Mutational analysis of a nanobody designed against a PqqD family protein

The target is a PqqD family protein from Bacteriovoracales, possibly a single domain of the full protein.

Target sequence: MKIDLNKDVVYFMDEETLVITDLNADAKAYRVSGSLAKFSYELFQGNSTFTKLSKKFKEDEVKQLKSFLKDLESLSILRLSESAD

The site combines a strand and loop running from Lys28 to Gly34 with helical surface that includes Ser35, Leu36 and residues from Glu61 to Leu75. Hydrophobic side chains such as Val32, Leu36 and Phe68 lie alongside the acidic Glu61 and Asp71. The binder is a 125-residue nanobody that approaches through its CDR1 and CDR3 loops.

Starting nanobody sequence: EVQLVESGGGLVEAGGSLRLSCVASGLPPSIDIMAWFRQVPGQEREFVSHISRDGSNTYYADSVKGRFTISRDNAKNAMYLQMNELKPDDTAVYYCAAMWGLGADYIDPRNYAFWGQGTQVTVSS

The predicted pose of the binder on its target:
């Protein structure tokens, strides 16, 4: 699984919370917390891959990570692909 | 578009009851937690109660435990707060909120991704 952030999306960590803003949607912002925030921040930075970052999670948690990324795709924050990591 | 719409607020005498409703539309499928918060002008939003999607996990702030009951009807995409034995201190704007639930602190309003516009509850003595 590989992700591509849409070009007009900006993000930053506000303490423990990831804030994701879509500049094309009247700067609509989404707050993400907990394990999803840390995982997503590292994934968005390009410092690691989904496969590498997900190794520390249980199988049911990996399903939740994938479902969360699909939610972000449906919100037009990113695109998902099945290219090799 | 994600929308959370609260209703059921109003004016009630102390000791009375109100039932708040929150109807959700467009929630991302992996959203699991819905909650009620309340706010008095000049104060931070205060956690009231939360409930998981299947209704199996509920939690209440100490100030409302035993008087308030949270429930959920997934067929109607709705969440409810039954408020009994209302006190003047319960006067606030009540907000519906939703979050993705992996490893987050449920009582912190900063962790919630989606919010309604609020409904006013006023409890007179």
């Amino acid at each position: 699984m590989k992700i591509d952030l849409n070009k007009d999306v900006v993000y930053f960590m506000d303490e423990e919370t990831l804030v994701i803003t879509d500049l094309n949607a009247d700067a609509k912002a989404y707050r993400v917390s907990g394990s999803l925030a840390k995982f997503s921040y590292e994934l968005f930075q390009g410092n690691s891959t989904f496969t590498k970052l997900s190794k520390k999670f249980k199988e049911d948690e990996v399903k939740q990570l994938k479902s969360f990324l699909k939610d972000l795709e449906s919100l037009s924050i990113l695109r998902l692909s099945e290219s090799a990591d | 578009e994600v929308q959370l719409v609260e209703s059921g607020g109003g004016l009630v005498e102390a000791g009375g009851s109100l039932r708040l409703s929150c109807v959700a539309s467009g929630l991302p499928p992996s959203i699991d937690i819905m909650a009620w918060f309340r706010q008095v002008p000049g104060q931070e939003r205060e956690f009231v109660s939360h409930i998981s999607r299947d209704g199996s996990n509920t939690y209440y702030a100490d100030s409302v435990k035993g008087r308030f009951t949270i429930s959920r009807d997934n067929a109607k995409n709705a969440m409810y707060l039954q408020m009994n034995e209302l006190k003047p201190d319960d006067t606030a704007v009540y907000y519906c909120a939703a979050m993705w639930g992996l490893g987050a602190d449920y009582i912190d309003p900063r962790n919630y991704a989606f919010w309604g516009q609020g409904t006013q509850v006023t409890v007179s003595s």

Residues are numbered sequentially along each chain, without an antibody numbering scheme. Every structure and every gain or loss of binding described here is a computational estimate, not a measurement. All mutations are in the nanobody, and each variant is built on, and compared with, the best design so far.

Variant 1. The first change is phenylalanine in place of Trp100, a CDR3 residue that lies against target Val32, Leu36, Phe68, Asp71 and Leu75 and hydrogen-bonds to Asp71. The predicted outcome for binding is a decline. Phe100 retains only Val32 and Phe68, although nanobody Ser30 now also reaches Phe68. The smaller ring, which has no hydrogen-bond donor, probably covers this patch less well.

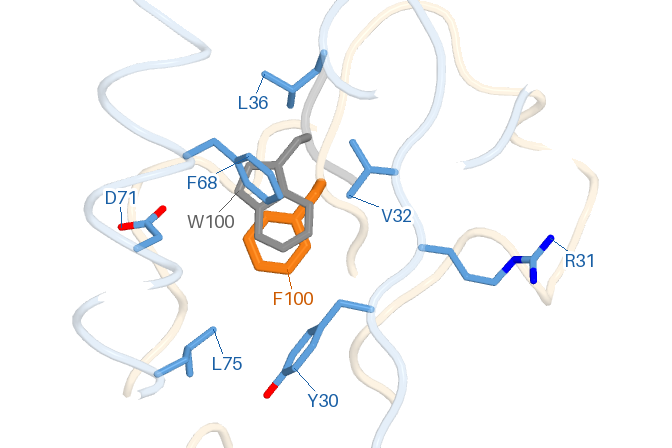
Phenylalanine in place of Trp100 near target Val32, Phe68 and Asp71, with the old side chain gray, the new one orange and target residues blue. Each close-up shows one of several predicted models, with close polar atoms joined by dashes; the text goes by what most predictions agree on, which may be fewer bonds.

Variant 2. The mutation is tyrosine in place of Pro28, which rests on target Asp71 and Leu75 from CDR1. The modelled hold on the target is tighter, and this becomes the best design so far. Tyr28 keeps both partners, and nanobody Ser30 gains target Phe68. Trp100 gives up target Leu36 and Asp71 but gains packing on target Tyr30 and a backbone-to-backbone hydrogen bond with Ser33. The benefit may come from both the broader ring and this rearrangement.

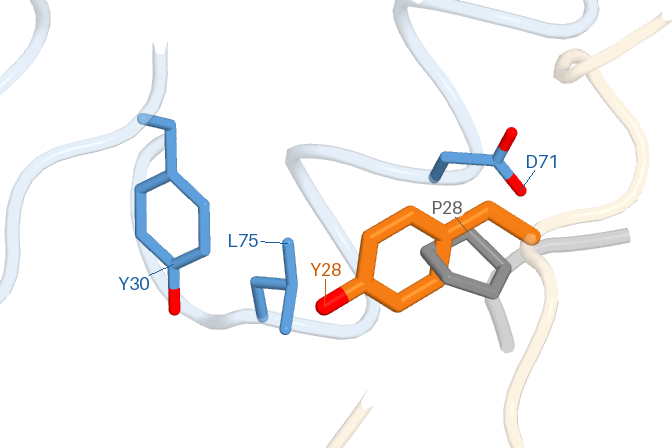
Tyrosine in place of Pro28, with target Tyr30, Asp71 and Leu75.

Variant 3. Arginine is put in place of Tyr28, and asparagine in place of Ser30, which touches target Ser67 and Phe68 and hydrogen-bonds to Asp71 through backbone and side chain. With both mutations, recognition is expected to deteriorate sharply. No reliable binding pose emerges. Losing the ring or disturbing the bonds to Asp71 could each be responsible.

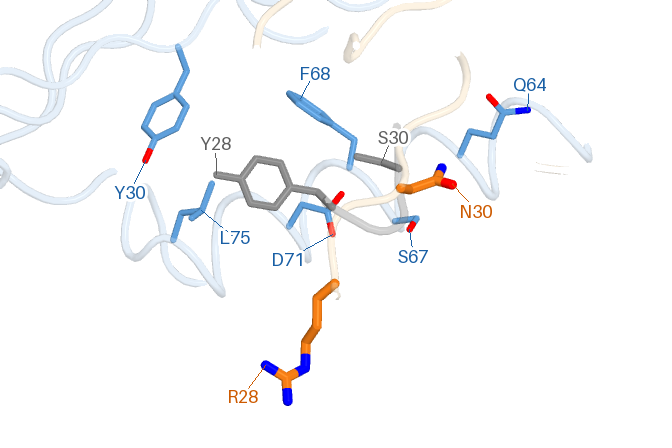
Arginine at 28 and asparagine at 30, with target Ser67, Phe68, Asp71 and Leu75.

Variant 4. The change is serine in place of Gly103, a CDR3 residue that only grazes target Gly34 and Ser35. The predicted outcome is a steep decline, and the nanobody cannot be placed with confidence. Such faint contacts do not explain the result, although an altered loop conformation might.

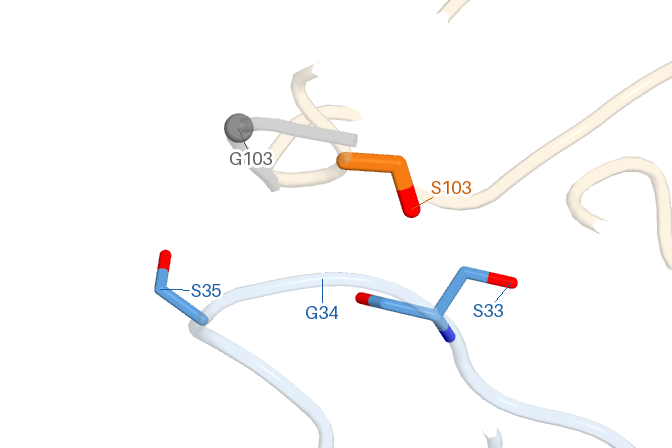
Serine in place of Gly103, overlaid on the earlier pose beside target Ser33, Gly34 and Ser35.

Variant 5. The mutations are serine in place of Pro29, lysine in place of Ser56 (CDR2), glycine in place of Met99 and proline in place of Gly101. Pro29 brushes target Ser67 and Asp71, Gly101 brushes Ser33 and Leu36, and the other two lack lasting contacts. The computed hold is much looser, with no dependable pose. Changing backbone flexibility on both sides of Trp100 may distort CDR3, but no mutation is isolated.

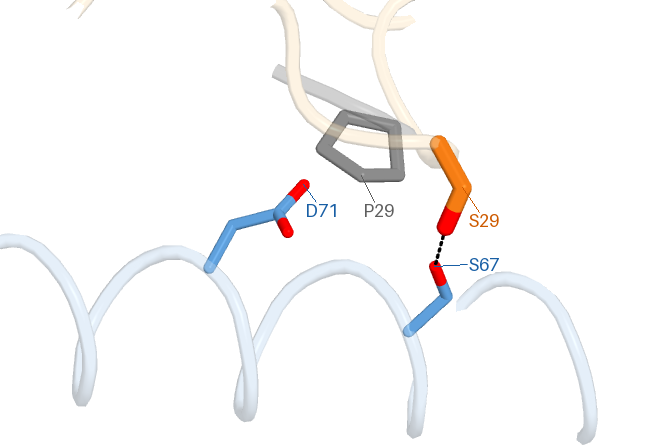
Serine in place of Pro29, with target Ser67 and Asp71.

Variant 6. Glutamate is put in place of Leu102, whose backbone hydrogen-bonds to target Ser33 and Ser35 while its side chain sits against Leu36, Phe57 and Glu61. Recognition is predicted to deteriorate severely, and the complex is left undefined. A carboxylate is probably ill suited to a largely hydrophobic pocket that already has an acid at its edge.

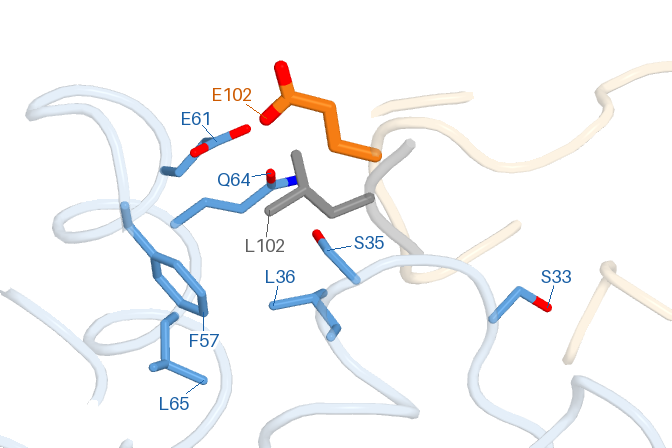
Glutamate in place of Leu102, with target Leu36, Phe57 and Glu61.

Variant 7. Four changes are made: lysine in place of Tyr28, tyrosine in place of Asp32, methionine in place of Leu102 and arginine in place of Asn111. Besides the contacts of Tyr28 and Leu102 already described, Asp32 skims target Gln64, and Asn111 touches and hydrogen-bonds to target Ser33. The predicted outcome is a large decline, without a trustworthy pose. Packing in both loops is altered at once, so the cause cannot be assigned.

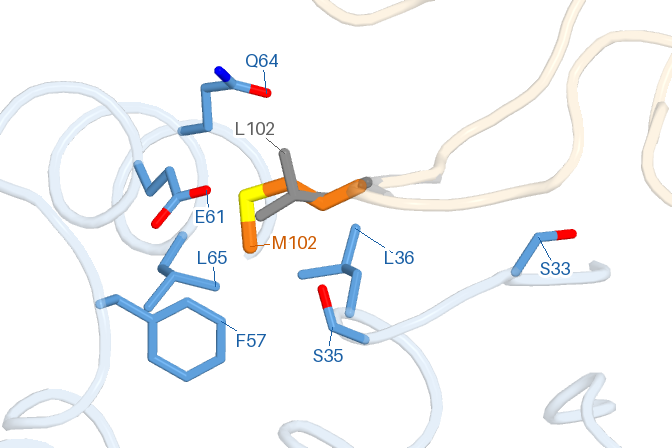
Methionine in place of Leu102, with target Leu36, Phe57 and Glu61.

Variant 8. The mutation is valine in place of Tyr28, the ring lying on target Asp71 and Leu75. The modelled hold is far looser, and no convincing complex forms. Hydrophobicity alone is evidently insufficient. Since the small proline of the starting design does support a pose, side-chain shape or backbone preference may matter as well as size.

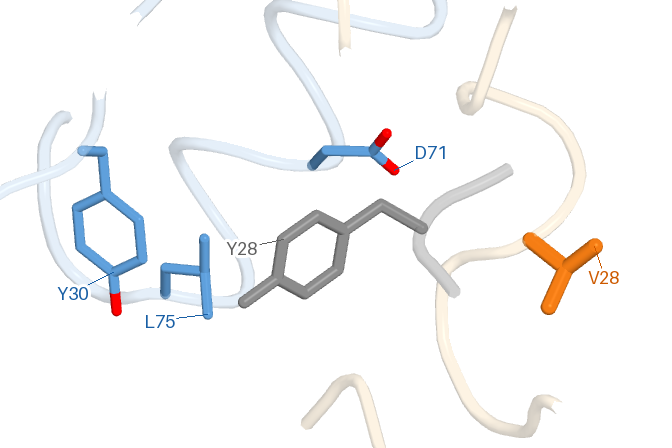
Valine in place of Tyr28, with target Tyr30, Asp71 and Leu75.

Variant 9. Serine is put in place of Tyr28, asparagine in place of Gly101, valine in place of Leu102 and isoleucine in place of Asn111. The first faces target Asp71 and Leu75, and the others line the stretch from Ser33 to Leu36. Recognition is expected to deteriorate greatly, and the pose is uncertain. Shortening two packing side chains together is a plausible cause, though the other mutations may contribute.

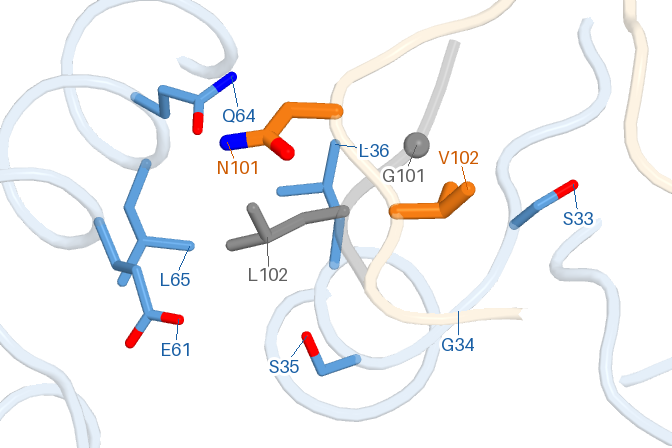
Asparagine at 101 and valine at 102, overlaid on the earlier pose near target Ser33, Ser35 and Leu36.

Variant 10. The changes are leucine in place of Met99, which has no stable target contact, and serine in place of Asn111, which lies on target Ser33. The predicted outcome is an improvement, and both mutations are carried forward. Leu99 makes no lasting contact either, Ser111 keeps the backbone hydrogen bond to Ser33 without the packing, and Trp100 gains contact with target Val32. CDR3 may settle more favorably, but the contacts do not reveal which mutation helps.

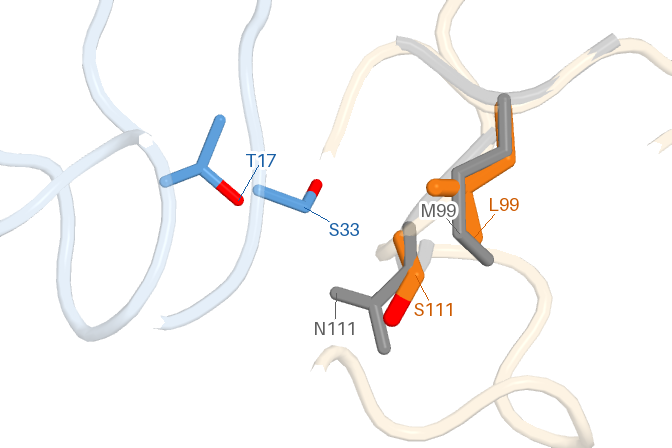
Leucine at 99 and serine at 111, with target Thr17 and Ser33.

Variant 11. The mutations are serine in place of Pro29, asparagine in place of Gly103, asparagine in place of Asp108 and tryptophan in place of Phe114. Pro29 lightly touches target Ser67 and Asp71, Gly103 lightly touches Gly34 and Ser35, and the other two have no persistent partner at this stage. The computed hold is tighter, and all four are retained in the best design so far.

Ser29 hydrogen-bonds to target Ser67 and Asp71, and Asn103 to Ser35 and Glu61. Asn108 remains without a partner, while Trp114 only skims target Tyr30. The new polar bonds are the likeliest source of the gain, though their shares are unknown. Position 103 can therefore accept a side chain in this setting, despite variant 4.

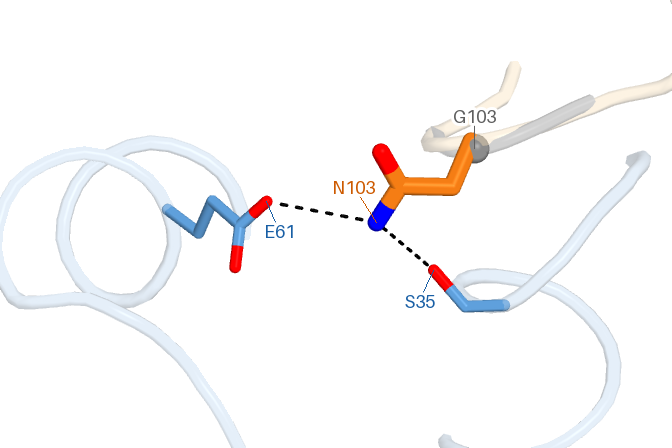
Asparagine in place of Gly103, with target Ser35 and Glu61.

Variant 12. Threonine is put in place of Tyr28, phenylalanine in place of Leu102, asparagine in place of Ser111 and serine in place of Ala113. Tyr28 now covers target Tyr30 as well as Asp71 and Leu75, Leu102 occupies its pocket, Ser111 bonds to target Ser33 and Ala113 rests on Arg31. Recognition is predicted to deteriorate markedly.

Thr28 only brushes Asp71, and nanobody Ser30 loses its backbone bond to that residue. Phe102 reaches target Gln64 but loses the backbone bond with Ser33. New hydrogen bonds, from Asn111 to target Glu16 and Thr17 and from Ser113 to the Arg31 backbone, apparently cannot compensate.

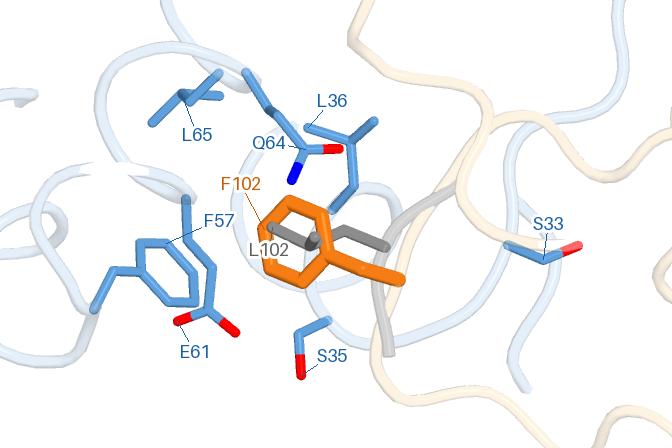
Phenylalanine in place of Leu102, with target Ser33, Leu36, Phe57 and Gln64.

Variant 13. The changes are alanine in place of Gly101, which grazes target Ser33 and Leu36, and aspartate in place of Leu102, which packs against Leu36, Phe57 and Glu61. The predicted outcome is a pronounced decline, with no credible pose. As in variant 6, an acid is probably unwelcome in this pocket, although the alanine may add to the loss.

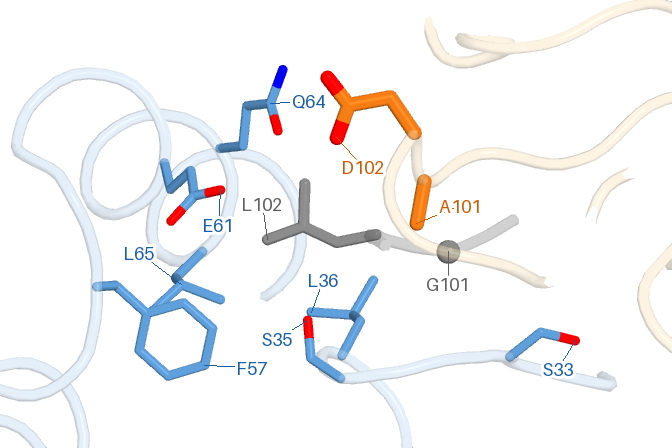
Alanine at 101 and aspartate at 102, overlaid on the earlier pose near target Leu36, Phe57 and Glu61.

Variant 14. Four mutations restore starting residues: proline in place of both Tyr28 and Ser29, methionine in place of Leu99 and glycine in place of Asn103. Tyr28 spans target Tyr30, Asp71 and Leu75, Ser29 and Asn103 make the bonds gained in variant 11, and Leu99 just reaches target Ser33. The modelled hold is much looser.

The hydrogen bonds at 29 and 103 disappear, and Pro28 packs only on Asp71. Trp100 returns to target Leu36 and Asp71, leaving Tyr30 and the Ser33 backbone. This reversal of the shift in variant 2 supports the idea that CDR1 influences how the tryptophan sits.

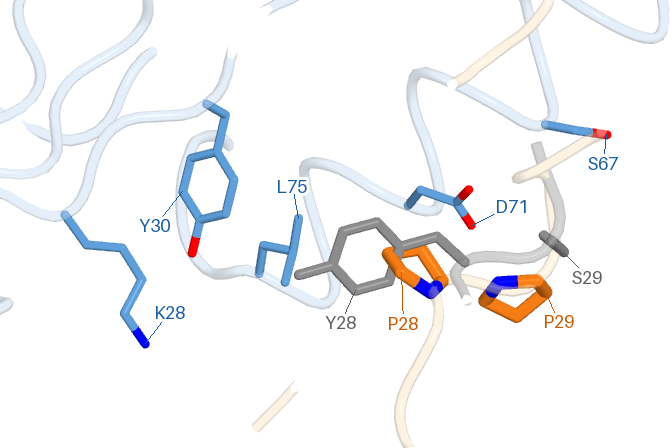
Proline at 28 and 29, with target Tyr30, Ser67, Asp71 and Leu75.

Variant 15. Serine is put in place of Gly101, which lies in slight contact with target Ser33 and Leu36. Recognition is expected to deteriorate. Ser101 packs on Ser33, but Leu102 loses its backbone bond with that residue, and Asn103 trades its hydrogen bond to target Ser35 for packing. Even a small side chain seems to push the neighboring residues out of alignment.

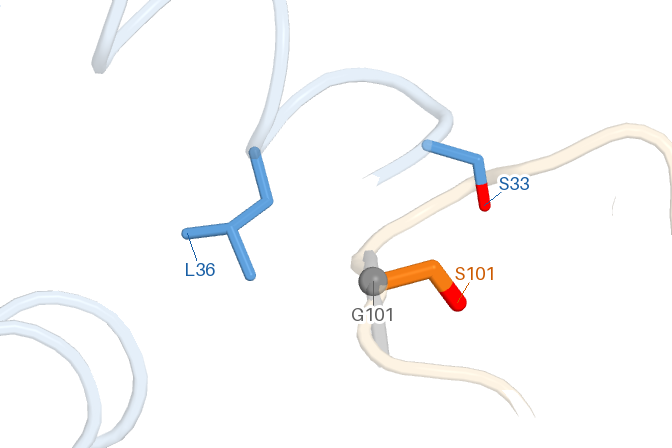
Serine in place of Gly101, with target Ser33 and Leu36.

Variant 16. The change is asparagine in place of both Ser29 and Ser30, which each hydrogen-bond to target Asp71 and also contact Ser67. The predicted outcome is a decline. Asn29 keeps only its backbone bond to Asp71, and Asn30 only its packing on target Phe68. The longer amides probably cannot reproduce the close-range bonding of the hydroxyls.

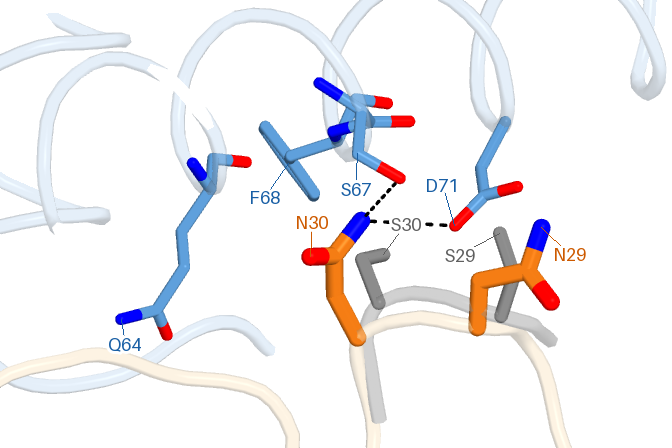
Asparagine at 29 and 30, with target Ser67, Phe68 and Asp71.

Variant 17. The mutations are tyrosine in place of Ser30, a hydrogen-bond partner of target Asp71, and arginine in place of Trp100, which now lies against target Tyr30, Val32, Phe68 and Leu72. The computed hold is far looser, and no pose is well supported. Bulk may crowd the helix while charge enters a hydrophobic patch, but the two effects are not separated.

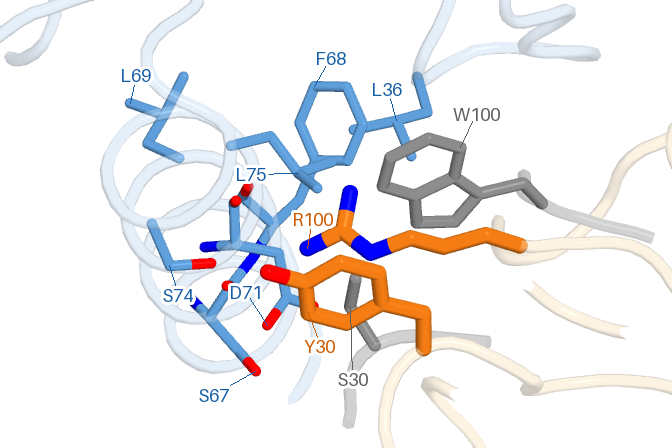
Tyrosine at 30 and arginine at 100, overlaid on the earlier pose near target Leu36, Phe68 and Asp71.

Variant 18. Glutamine is put in place of Ser29, phenylalanine in place of Leu102, glutamate in place of Asn103 and tyrosine in place of Arg110. The first three make the contacts described above, and Arg110 forms a salt bridge with target Asp14. Recognition is predicted to deteriorate.

Gln29 keeps only the backbone bond to target Asp71, and Phe102 gains target Gln64 but loses Phe57 and the Ser33 bond. Glu103 still bonds to target Ser35 but brings a like charge close to Glu61. Tyr110 exchanges the salt bridge for hydrogen bonds to target Asp14 and Arg31. Any of these could contribute to the loss.

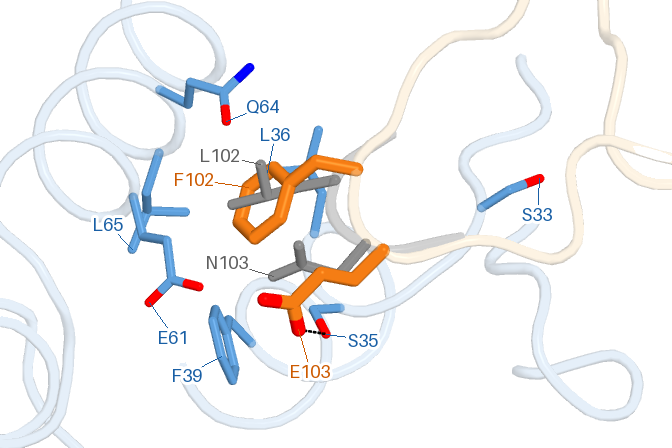
Phenylalanine at 102 and glutamate at 103, with target Ser35, Leu36, Glu61 and Gln64.

The best design overall is variant 11, which accumulates Tyr28, Ser29, Leu99, Asn103, Asn108, Ser111 and Trp114. Its predicted binding is far better than that of the starting nanobody, and its interface is modelled with confidence.

Final nanobody sequence: EVQLVESGGGLVEAGGSLRLSCVASGLYSSIDIMAWFRQVPGQEREFVSHISRDGSNTYYADSVKGRFTISRDNAKNAMYLQMNELKPDDTAVYYCAALWGLNADYINPRSYAWWGQGTQVTVSS

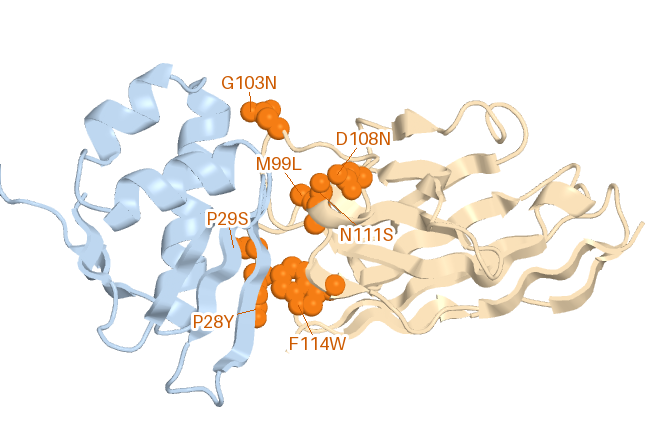
The final complex, with the target pale blue, the nanobody pale orange and side chains that differ from the start as orange spheres.

For this target, the predictions favor hydrophobic anchors flanked by small, neutral hydrogen-bonding residues. In CDR1, they favor tyrosine at 28 over target Tyr30, Asp71 and Leu75, followed by serines at 29 and 30 to engage Ser67 and Asp71. In CDR3, they favor tryptophan at 100 on target Tyr30, Val32, Phe68 and Leu72, glycine at 101, and leucine at 102 against Leu36 and Phe57, with the loop backbone paired to Ser33 and Ser35. Asparagine at 103 suits target Ser35 and Glu61. Salt bridges from nanobody Arg110 to target Asp14 and from Glu1 to target Lys28 complete the modelled interface, though neither is tested alone.

Single mutations argue against phenylalanine at 100, valine at 28, serine at 101 or 103, and glutamate at 102. Combined mutations suggest, less firmly, avoiding longer side chains at 29 and 30, positive charge at 28 or 100, and an acid at 103. Added contacts are not expected to help when they come at the cost of the backbone pairing with target Ser33.